The target is azurin.

Target sequence: MNKVKLGLFSVLLLLGAAKTAMADDCQLTIDANDAMAFSANQMSAPASCKEVTVTLNHTGRLPANTMGHNWVLTTAGDFKDVATAGMSAGLDNHYVPQGDARVLAATKIIGGGETDSITFSTEALTAGEEYTFFCSFPGHWAIMKGSFKLM

Starting minibinder sequence: QDGPIEEKGIPGLILVWRAGPYIAVVLEKTPEKAKEFVRESRRRIREAGLARYALVISGPSAEDPNRADILVFVSVEHWERVKAIIRDVAQRLA

Predicted structure:
């Protein structure tokens, strides 16, 4: 009687632990709104992810040409130079400098009610290093920024 | 028409940039002065009836945790009035 109950309890604990899914941890979601705010200022994915997908949701109502948002990833050291170059790239290029190796990932500029995703390889990233994500819409990058890590 | 705008007499000013129908202004200050700049600028913008045409927001600097960045995002049509307010507020806090 007691041995059977203990065995069932141990099996249930093992099954509960096995429900953790590593693939879900490589899929990240972040919102941006009409108040020029991201929903988080820190994002992470396991270093075991070979690819990361970031989904950006614009939860506002304003259009892309007035309150557009994107999600752009750079090294911390490249952040301000890429943000600045992005302003000159224009809206038709989603405020991202084209062909620029410093851009590690970028979504499109989206407006209210829209969603966009980017899948990028982690091969060029170093686990434990702090990367910068930001919105590159002119001026937004001063406020709409945060850190990304593989950990 | 889009692009940088030269401005003088605004302490802490980093850049002014026209993006279509809007102008983006980035300033840098200490965190305490940034909070006061935001509070006072929002108050004066509201009192002038301009609150629907201008946003004023601050956040920590990405490069220096002891600094804060400020964004003023304003319609081109109302830029001159908002500029006068933020210049005066920045000068008083300098």
């Amino acid at each position: 009687m007691n041995k059977v109950k203990l065995g069932l309890f141990s099996v249930l604990l093992l099954l509960g632990a096995a429900k953790t899914a590593m693939a879900d941890d490589c899929q990240l979601t972040i919102d941006a709104n009409d108040a020029m705010a991201f929903s988080a200022n820190q994002m992470s994915a396991p270093a075991s992810c070979k690819e990361v997908t970031v989904t950006l949701n614009h939860t506002g109502r304003l259009p892309a040409n007035t309150m557009g948002h994107n999600w752009v990833l750079t090294t911390a050291g490249d952040f301000k130079d890429v943000a600045t170059a992005g302003m000159s790239a224009g809206l038709d290029n989603h405020y991202v400098p084209q062909g620029d190796a410093r851009v590690l990932a970028a979504t499109k500029i989206i407006g209210g009610g829209e969603t966009d995703s980017i899948t990028f390889s982690t091969e060029a990233l170093t686990a434990g290093e702090e990367y910068t994500f930001f919105c590159s819409f002119p001026g937004h990058w001063a406020i709409m920024k945060g850190s990304f890590k593989l950990m | 028409q889009d692009g940088p705008i030269e401005e003088k007499g605004i302490p802490g000013l980093i850049l002014v940039w026209r993006a279509g129908p809007y102008i983006a202004v980035v300033l840098e200050k200490t965190p305490e002065k940034a909070k006061e700049f935001v509070r006072e600028s929002r108050r004066r913008i509201r009192e002038a009836g301009l609150a629907r045409y201008a946003l004023v927001i601050s956040g920590p600097s990405a490069e220096d945790p002891n600094r804060a960045d400020i964004l003023v995002f304003v319609s081109v049509e109302h830029w001159e009035r908002v500029k006068a307010i933020i210049r005066d507020v920045a000068q008083r806090l300098a």

Every binding outcome below comes from a prediction, and the structures too were computed rather than measured.

## Position 26

Val26→Asp caused a large predicted loss against the starting design. On the binder's second strand, Val26 had rested against the target's Ala142, whereas the mutant could not be placed reliably on azurin. A likely reason is the cost of stripping water from a carboxylate at a nonpolar contact. Valine stayed.

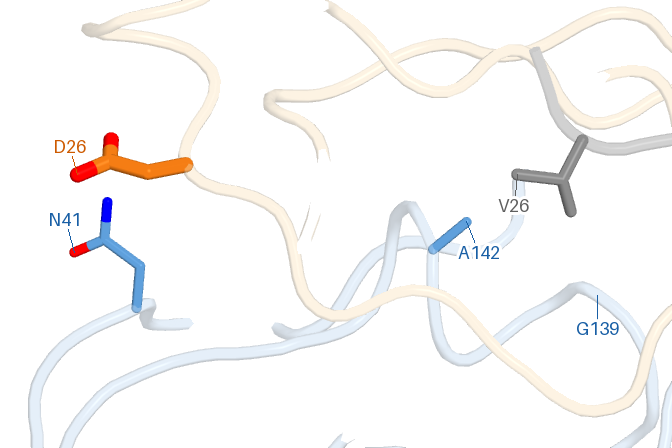
Val26→Asp laid onto the earlier pose near target Asn41, Gly139 and Ala142, with the old side chain gray, the new one orange and target residues blue. Here and below, any dashes link polar atoms that lie close in one sampled model; only those that persist from model to model count as bonds in the text.

## Positions 17 and 69

With Trp17→Val/Asp69→Met, predicted affinity decreased sharply. Trp17, on the first strand, had covered the target's Met87, Ser88 and Pro138, while Asp69, on the fourth, had formed a salt bridge with target Lys145. No dependable complex emerged. The mutant gave up a broad aromatic surface and a charge pair together, so neither mutation could be blamed alone, and both were dropped.

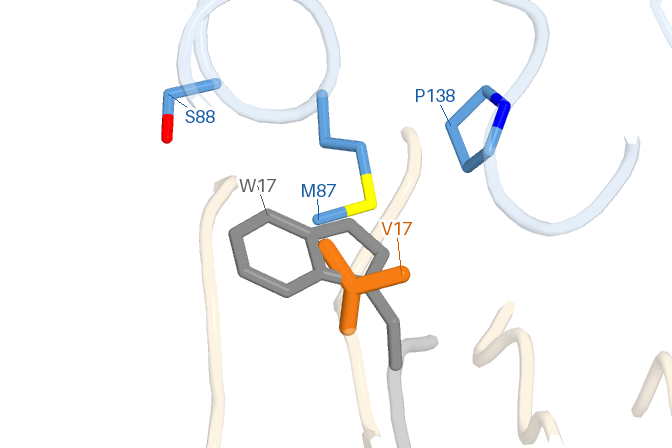
Trp17→Val beside target Met87, Ser88 and Pro138.

## Position 63

Glu63→Ala was disfavored by the calculation. This loop glutamate had lain along the target's Lys80 and paired with its charge, but alanine made no lasting contact. The pairing therefore appeared useful, and Glu63 was retained.

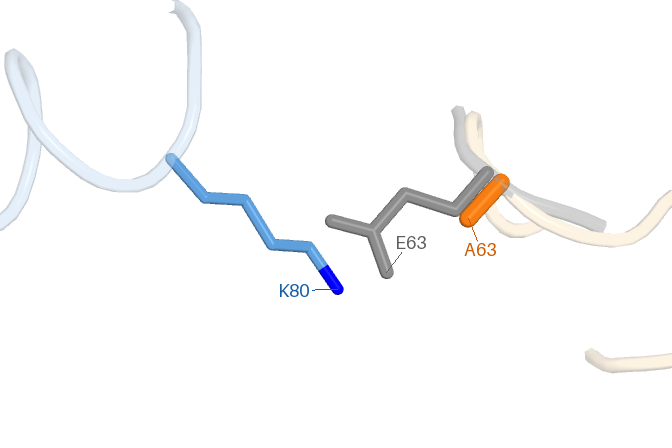
Glu63→Ala with target Lys80.

## Position 15

Leu15→Gln made the modelled interaction much weaker. The first-strand leucine had sat against the target's Trp141, and with glutamine there was no trustworthy binding arrangement. A polar amide was probably a poor replacement for hydrocarbon against the indole ring. The starting sequence remained the working design.

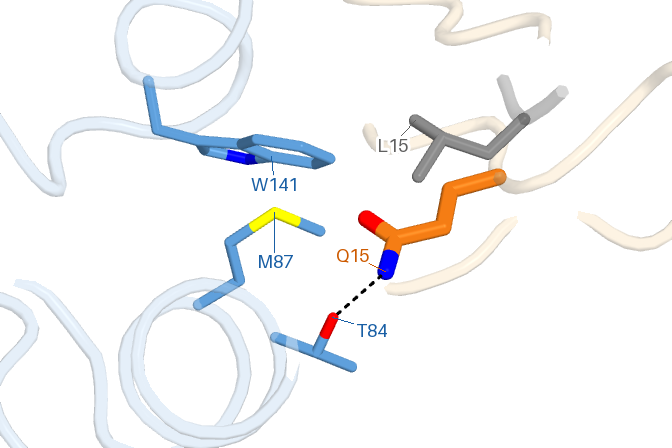
Leu15→Gln near target Thr84, Met87 and Trp141.

## Positions 17 and 63

Trp17→Leu/Glu63→Gln produced a large predicted loss and was set aside. The mutant's placement was too uncertain for its contacts to be read. Leucine is hydrophobic but probably cannot span the target's Met87, Ser88 and Pro138 as tryptophan did, and neutral glutamine cannot form a salt bridge with target Lys80. Either change could have contributed.

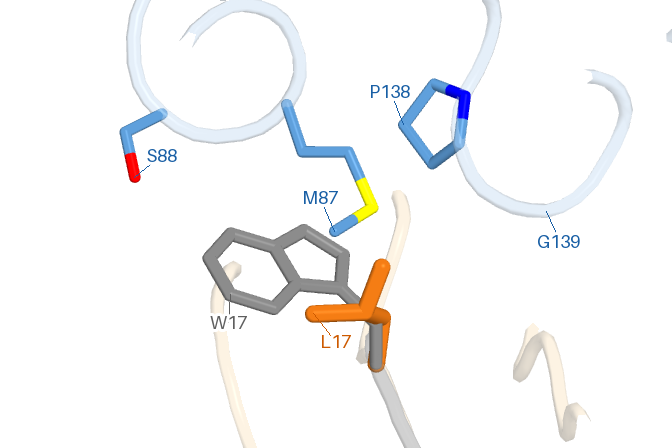
Trp17→Leu laid onto the earlier pose, with target Met87, Ser88, Pro138 and Gly139.

## Position 71

For Leu71→Ala, predicted affinity increased. Leucine on the fourth strand had touched the target's Met36, Gly139 and Ile143. Alanine reached only Ile143, while binder Leu15 gained a contact with target Met87. The leucine may have been too bulky here, with its removal letting the sheet settle more comfortably onto azurin. This mutant became the working design.

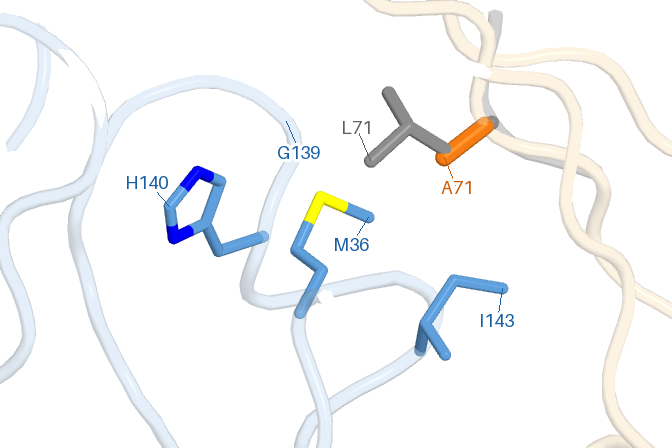
Leu71→Ala among target Met36, Gly139, His140 and Ile143.

## Position 71 again

Ala71→Asp was strongly disfavored by the calculation. Alanine had met the target's Ile143, but the aspartate mutant had no reliable bound position. As at binder position 26, a charge facing a hydrophobic surface was the likely problem. The site seemed to suit a side chain both small and nonpolar, and Ala71 was kept.

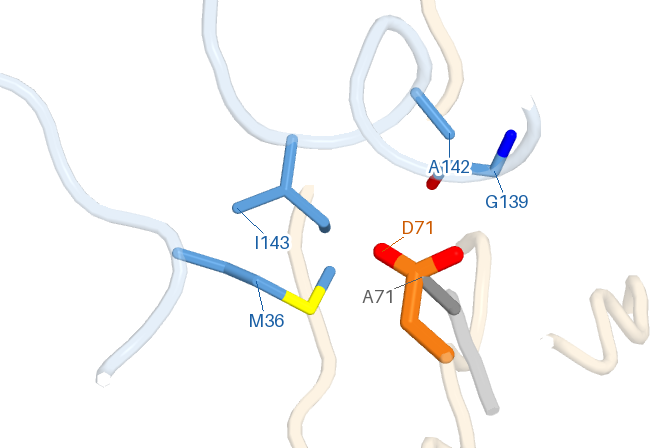
Ala71→Asp near target Met36, Gly139, Ala142 and Ile143.

## Positions 17 and 71

After Trp17→Val/Ala71→Leu, the modelled interaction got far weaker. The mutant removed the ring that covered target Met87, Ser88 and Pro138, restored the bulk beside target Ile143, and yielded no credible complex. Because the loss was greater than the earlier gain from Ala71, shrinking Trp17 probably carried a cost of its own. Neither mutation was adopted.

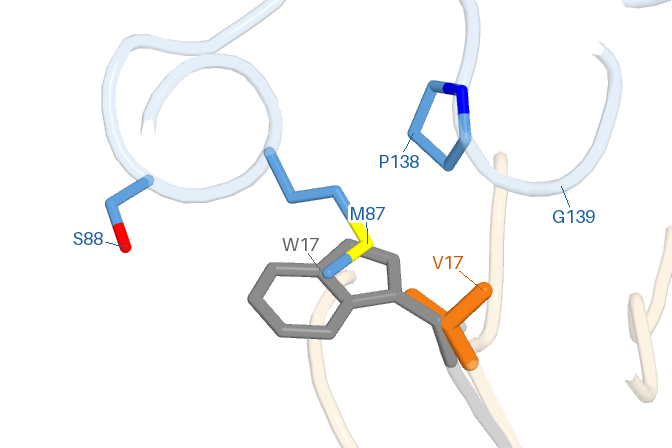
Trp17→Val with target Met87, Ser88, Pro138 and Gly139.

## Position 15 again

Leu15→Lys brought a steep decrease in predicted affinity. Leucine had contacted both Met87 and Trp141 of the target. Lysine kept only Met87, and binder Ala71 also lost touch with target Ile143. Together with the glutamine result, this suggested that position 15 needs a nonpolar side chain against Trp141. Leucine stayed.

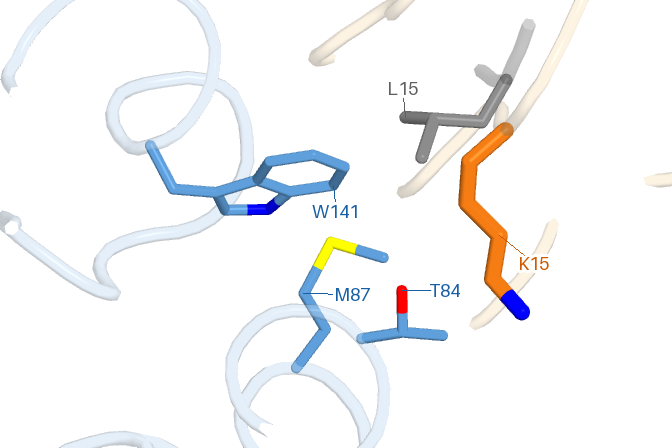
Leu15→Lys beside target Thr84, Met87 and Trp141.

## Positions 28 and 57

Glu28→Ala/Ile57→Lys gave a predicted gain. In the working design, Ile57 on the third strand had leaned on the target's Ile143. Lysine instead lay against target Met36 and hydrogen-bonded to the backbone of Ala35 and Met36, whose carbonyl oxygens are natural partners for an ammonium group. Binder Asp69 meanwhile lost its contact with target Ala142 and its salt bridge to Lys145.

Position 28, on the second strand, had no persistent target contact before or after. The new hydrogen bonds were thus a plausible explanation, although neither mutation was tested alone. Both were carried forward.

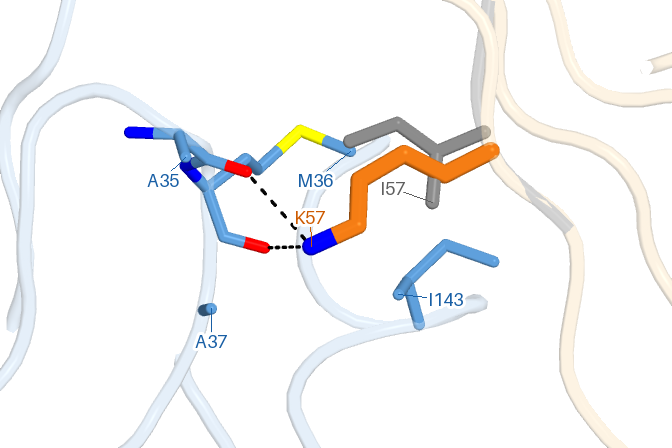
Ile57→Lys with target Ala35, Met36, Ala37 and Ile143.

## Position 73

Phe73→Met made the modelled interaction stronger. The fourth-strand phenylalanine had contacted the target's Thr66, Met67 and Phe137 in the working design. Methionine kept Phe137 and exchanged the other two for Met36 and His140, while binder Pro21 came to rest on target Asn65. A flexible thioether side chain may follow this largely hydrophobic surface better than a rigid ring. Met73 joined the working design.

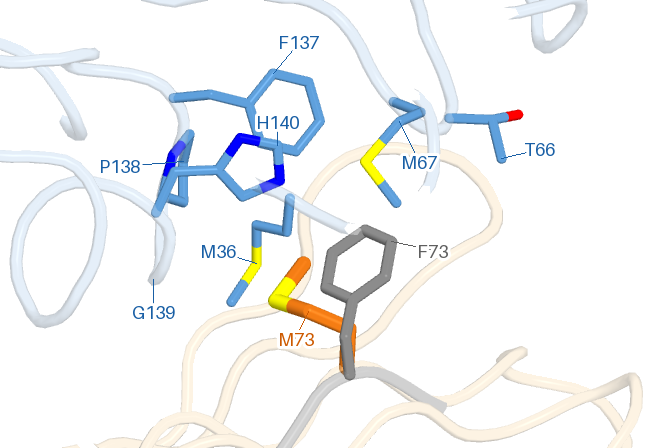
Phe73→Met among target Met36, Thr66, Met67, Phe137 and His140.

## Position 62

Ala62→Leu left predicted affinity about the same. The loop alanine had touched the target's Phe79 and Lys145, and leucine retained only Lys145. Elsewhere, binder Val26 gained target Trp141, binder Pro21 lost target Asn65, and binder Arg67 approached the like charge of target Lys80. These shifts may have offset one another. Ala62 remained.

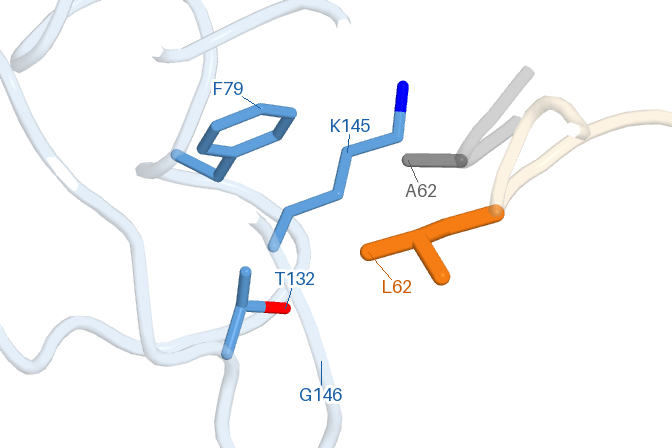
Ala62→Leu near target Phe79, Thr132, Lys145 and Gly146.

## Positions 61 and 62

Ser61→Arg/Ala62→Leu resulted in a predicted loss. Serine had only grazed the target's Lys145, and arginine found no stable partner, while leucine met target Lys145 and Gly146. Among other shifts, binder Pro60 lost its backbone hydrogen bond to Lys145 and binder Leu55 lost contact with target Ala35. Since Leu62 alone had been neutral, Arg61 was the likely cause in this pairing, perhaps by distorting the loop or bringing positive charge near Lys145. The pair was discarded.

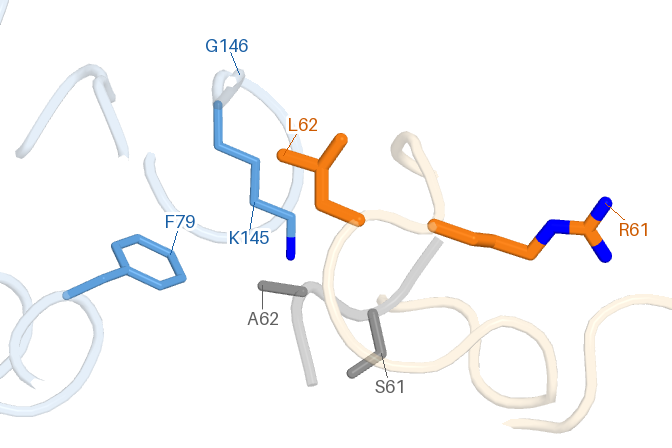
Ser61→Arg/Ala62→Leu with target Phe79, Lys145 and Gly146.

## Positions 19 and 73

With Ala19→Val/Met73→Val, predicted affinity decreased. On the first strand, Val19 touched the target's Phe137 and Pro138, as alanine had, although binder Ala24 lost Pro138 and binder Pro21 shifted from target Asn65 to Thr66. Val73 merely brushed target Met36 and no longer reached Phe137 or His140. Its shorter reach could explain the result, but crowding at position 19 could not be excluded. The working design was unchanged.

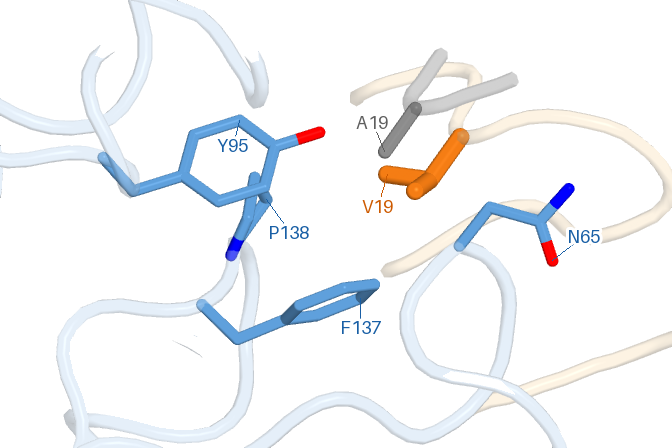
Ala19→Val near target Asn65, Tyr95, Phe137 and Pro138.

## Position 59

Gly59→Ala made no appreciable difference to the modelled interaction. Glycine on the third strand had scarcely reached the target's Ile143. The added methyl group made that contact, and binder Val26 picked up target Trp141. The contacts did not explain why this extra packing brought no benefit, and Gly59 was kept.

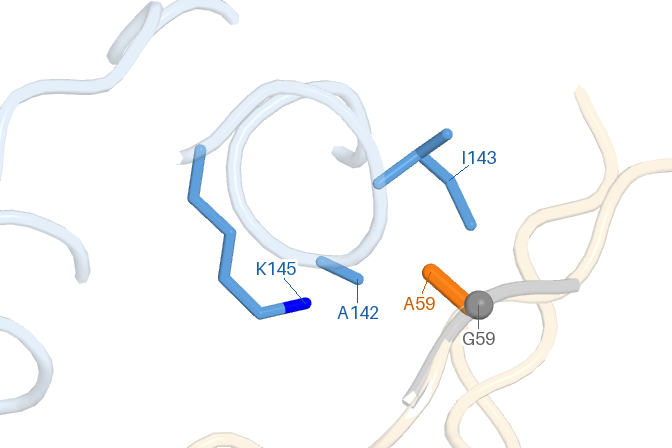
Gly59→Ala beside target Ala142, Ile143 and Lys145.

## The resulting design

The best design overall carried Glu28→Ala/Ile57→Lys/Leu71→Ala/Phe73→Met, a large predicted gain over the start. Its complex was modelled with confidence. In that model, binder Lys57 also touched target Ile143, and the salt bridge from binder Asp69 to target Lys145 was present again.

Final sequence: QDGPIEEKGIPGLILVWRAGPYIAVVLAKTPEKAKEFVRESRRRIREAGLARYALVKSGPSAEDPNRADIAVMVSVEHWERVKAIIRDVAQRLA

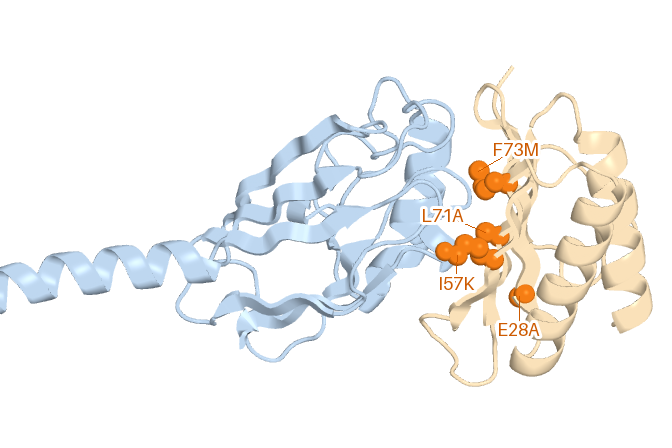
The whole final complex, with azurin pale blue, the binder pale orange and side chains that differ from the start shown as orange spheres.

## What azurin wants from a binder

The predictions favored a mostly nonpolar sheet face with closely matched side-chain sizes. On the binder, that meant leucine at 15 against target Met87 and Trp141, a broad aromatic at 17 over Met87, Ser88 and Pro138, and valine at 26 against Ala142. Position 71 did best with a small alanine beside target Ile143, and position 73 with a long, flexible methionine reaching Met36, Phe137 and His140.

Polar groups were favored where they had partners. Binder Glu63 paired with target Lys80, and Lys57, introduced together with Ala28, bonded to the target backbone at Ala35 and Met36. Binder Asp69 and the Pro60 backbone both engaged target Lys145, though their separate contributions were not isolated.

The calculation disfavored polar or charged residues at binder position 15, aspartate at 26 or 71, and removal of the Glu63 side chain. It also disfavored every combination that shrank Trp17, shortened Met73 or put arginine at 61. Extra bulk at 59 or 62 offered no predicted gain.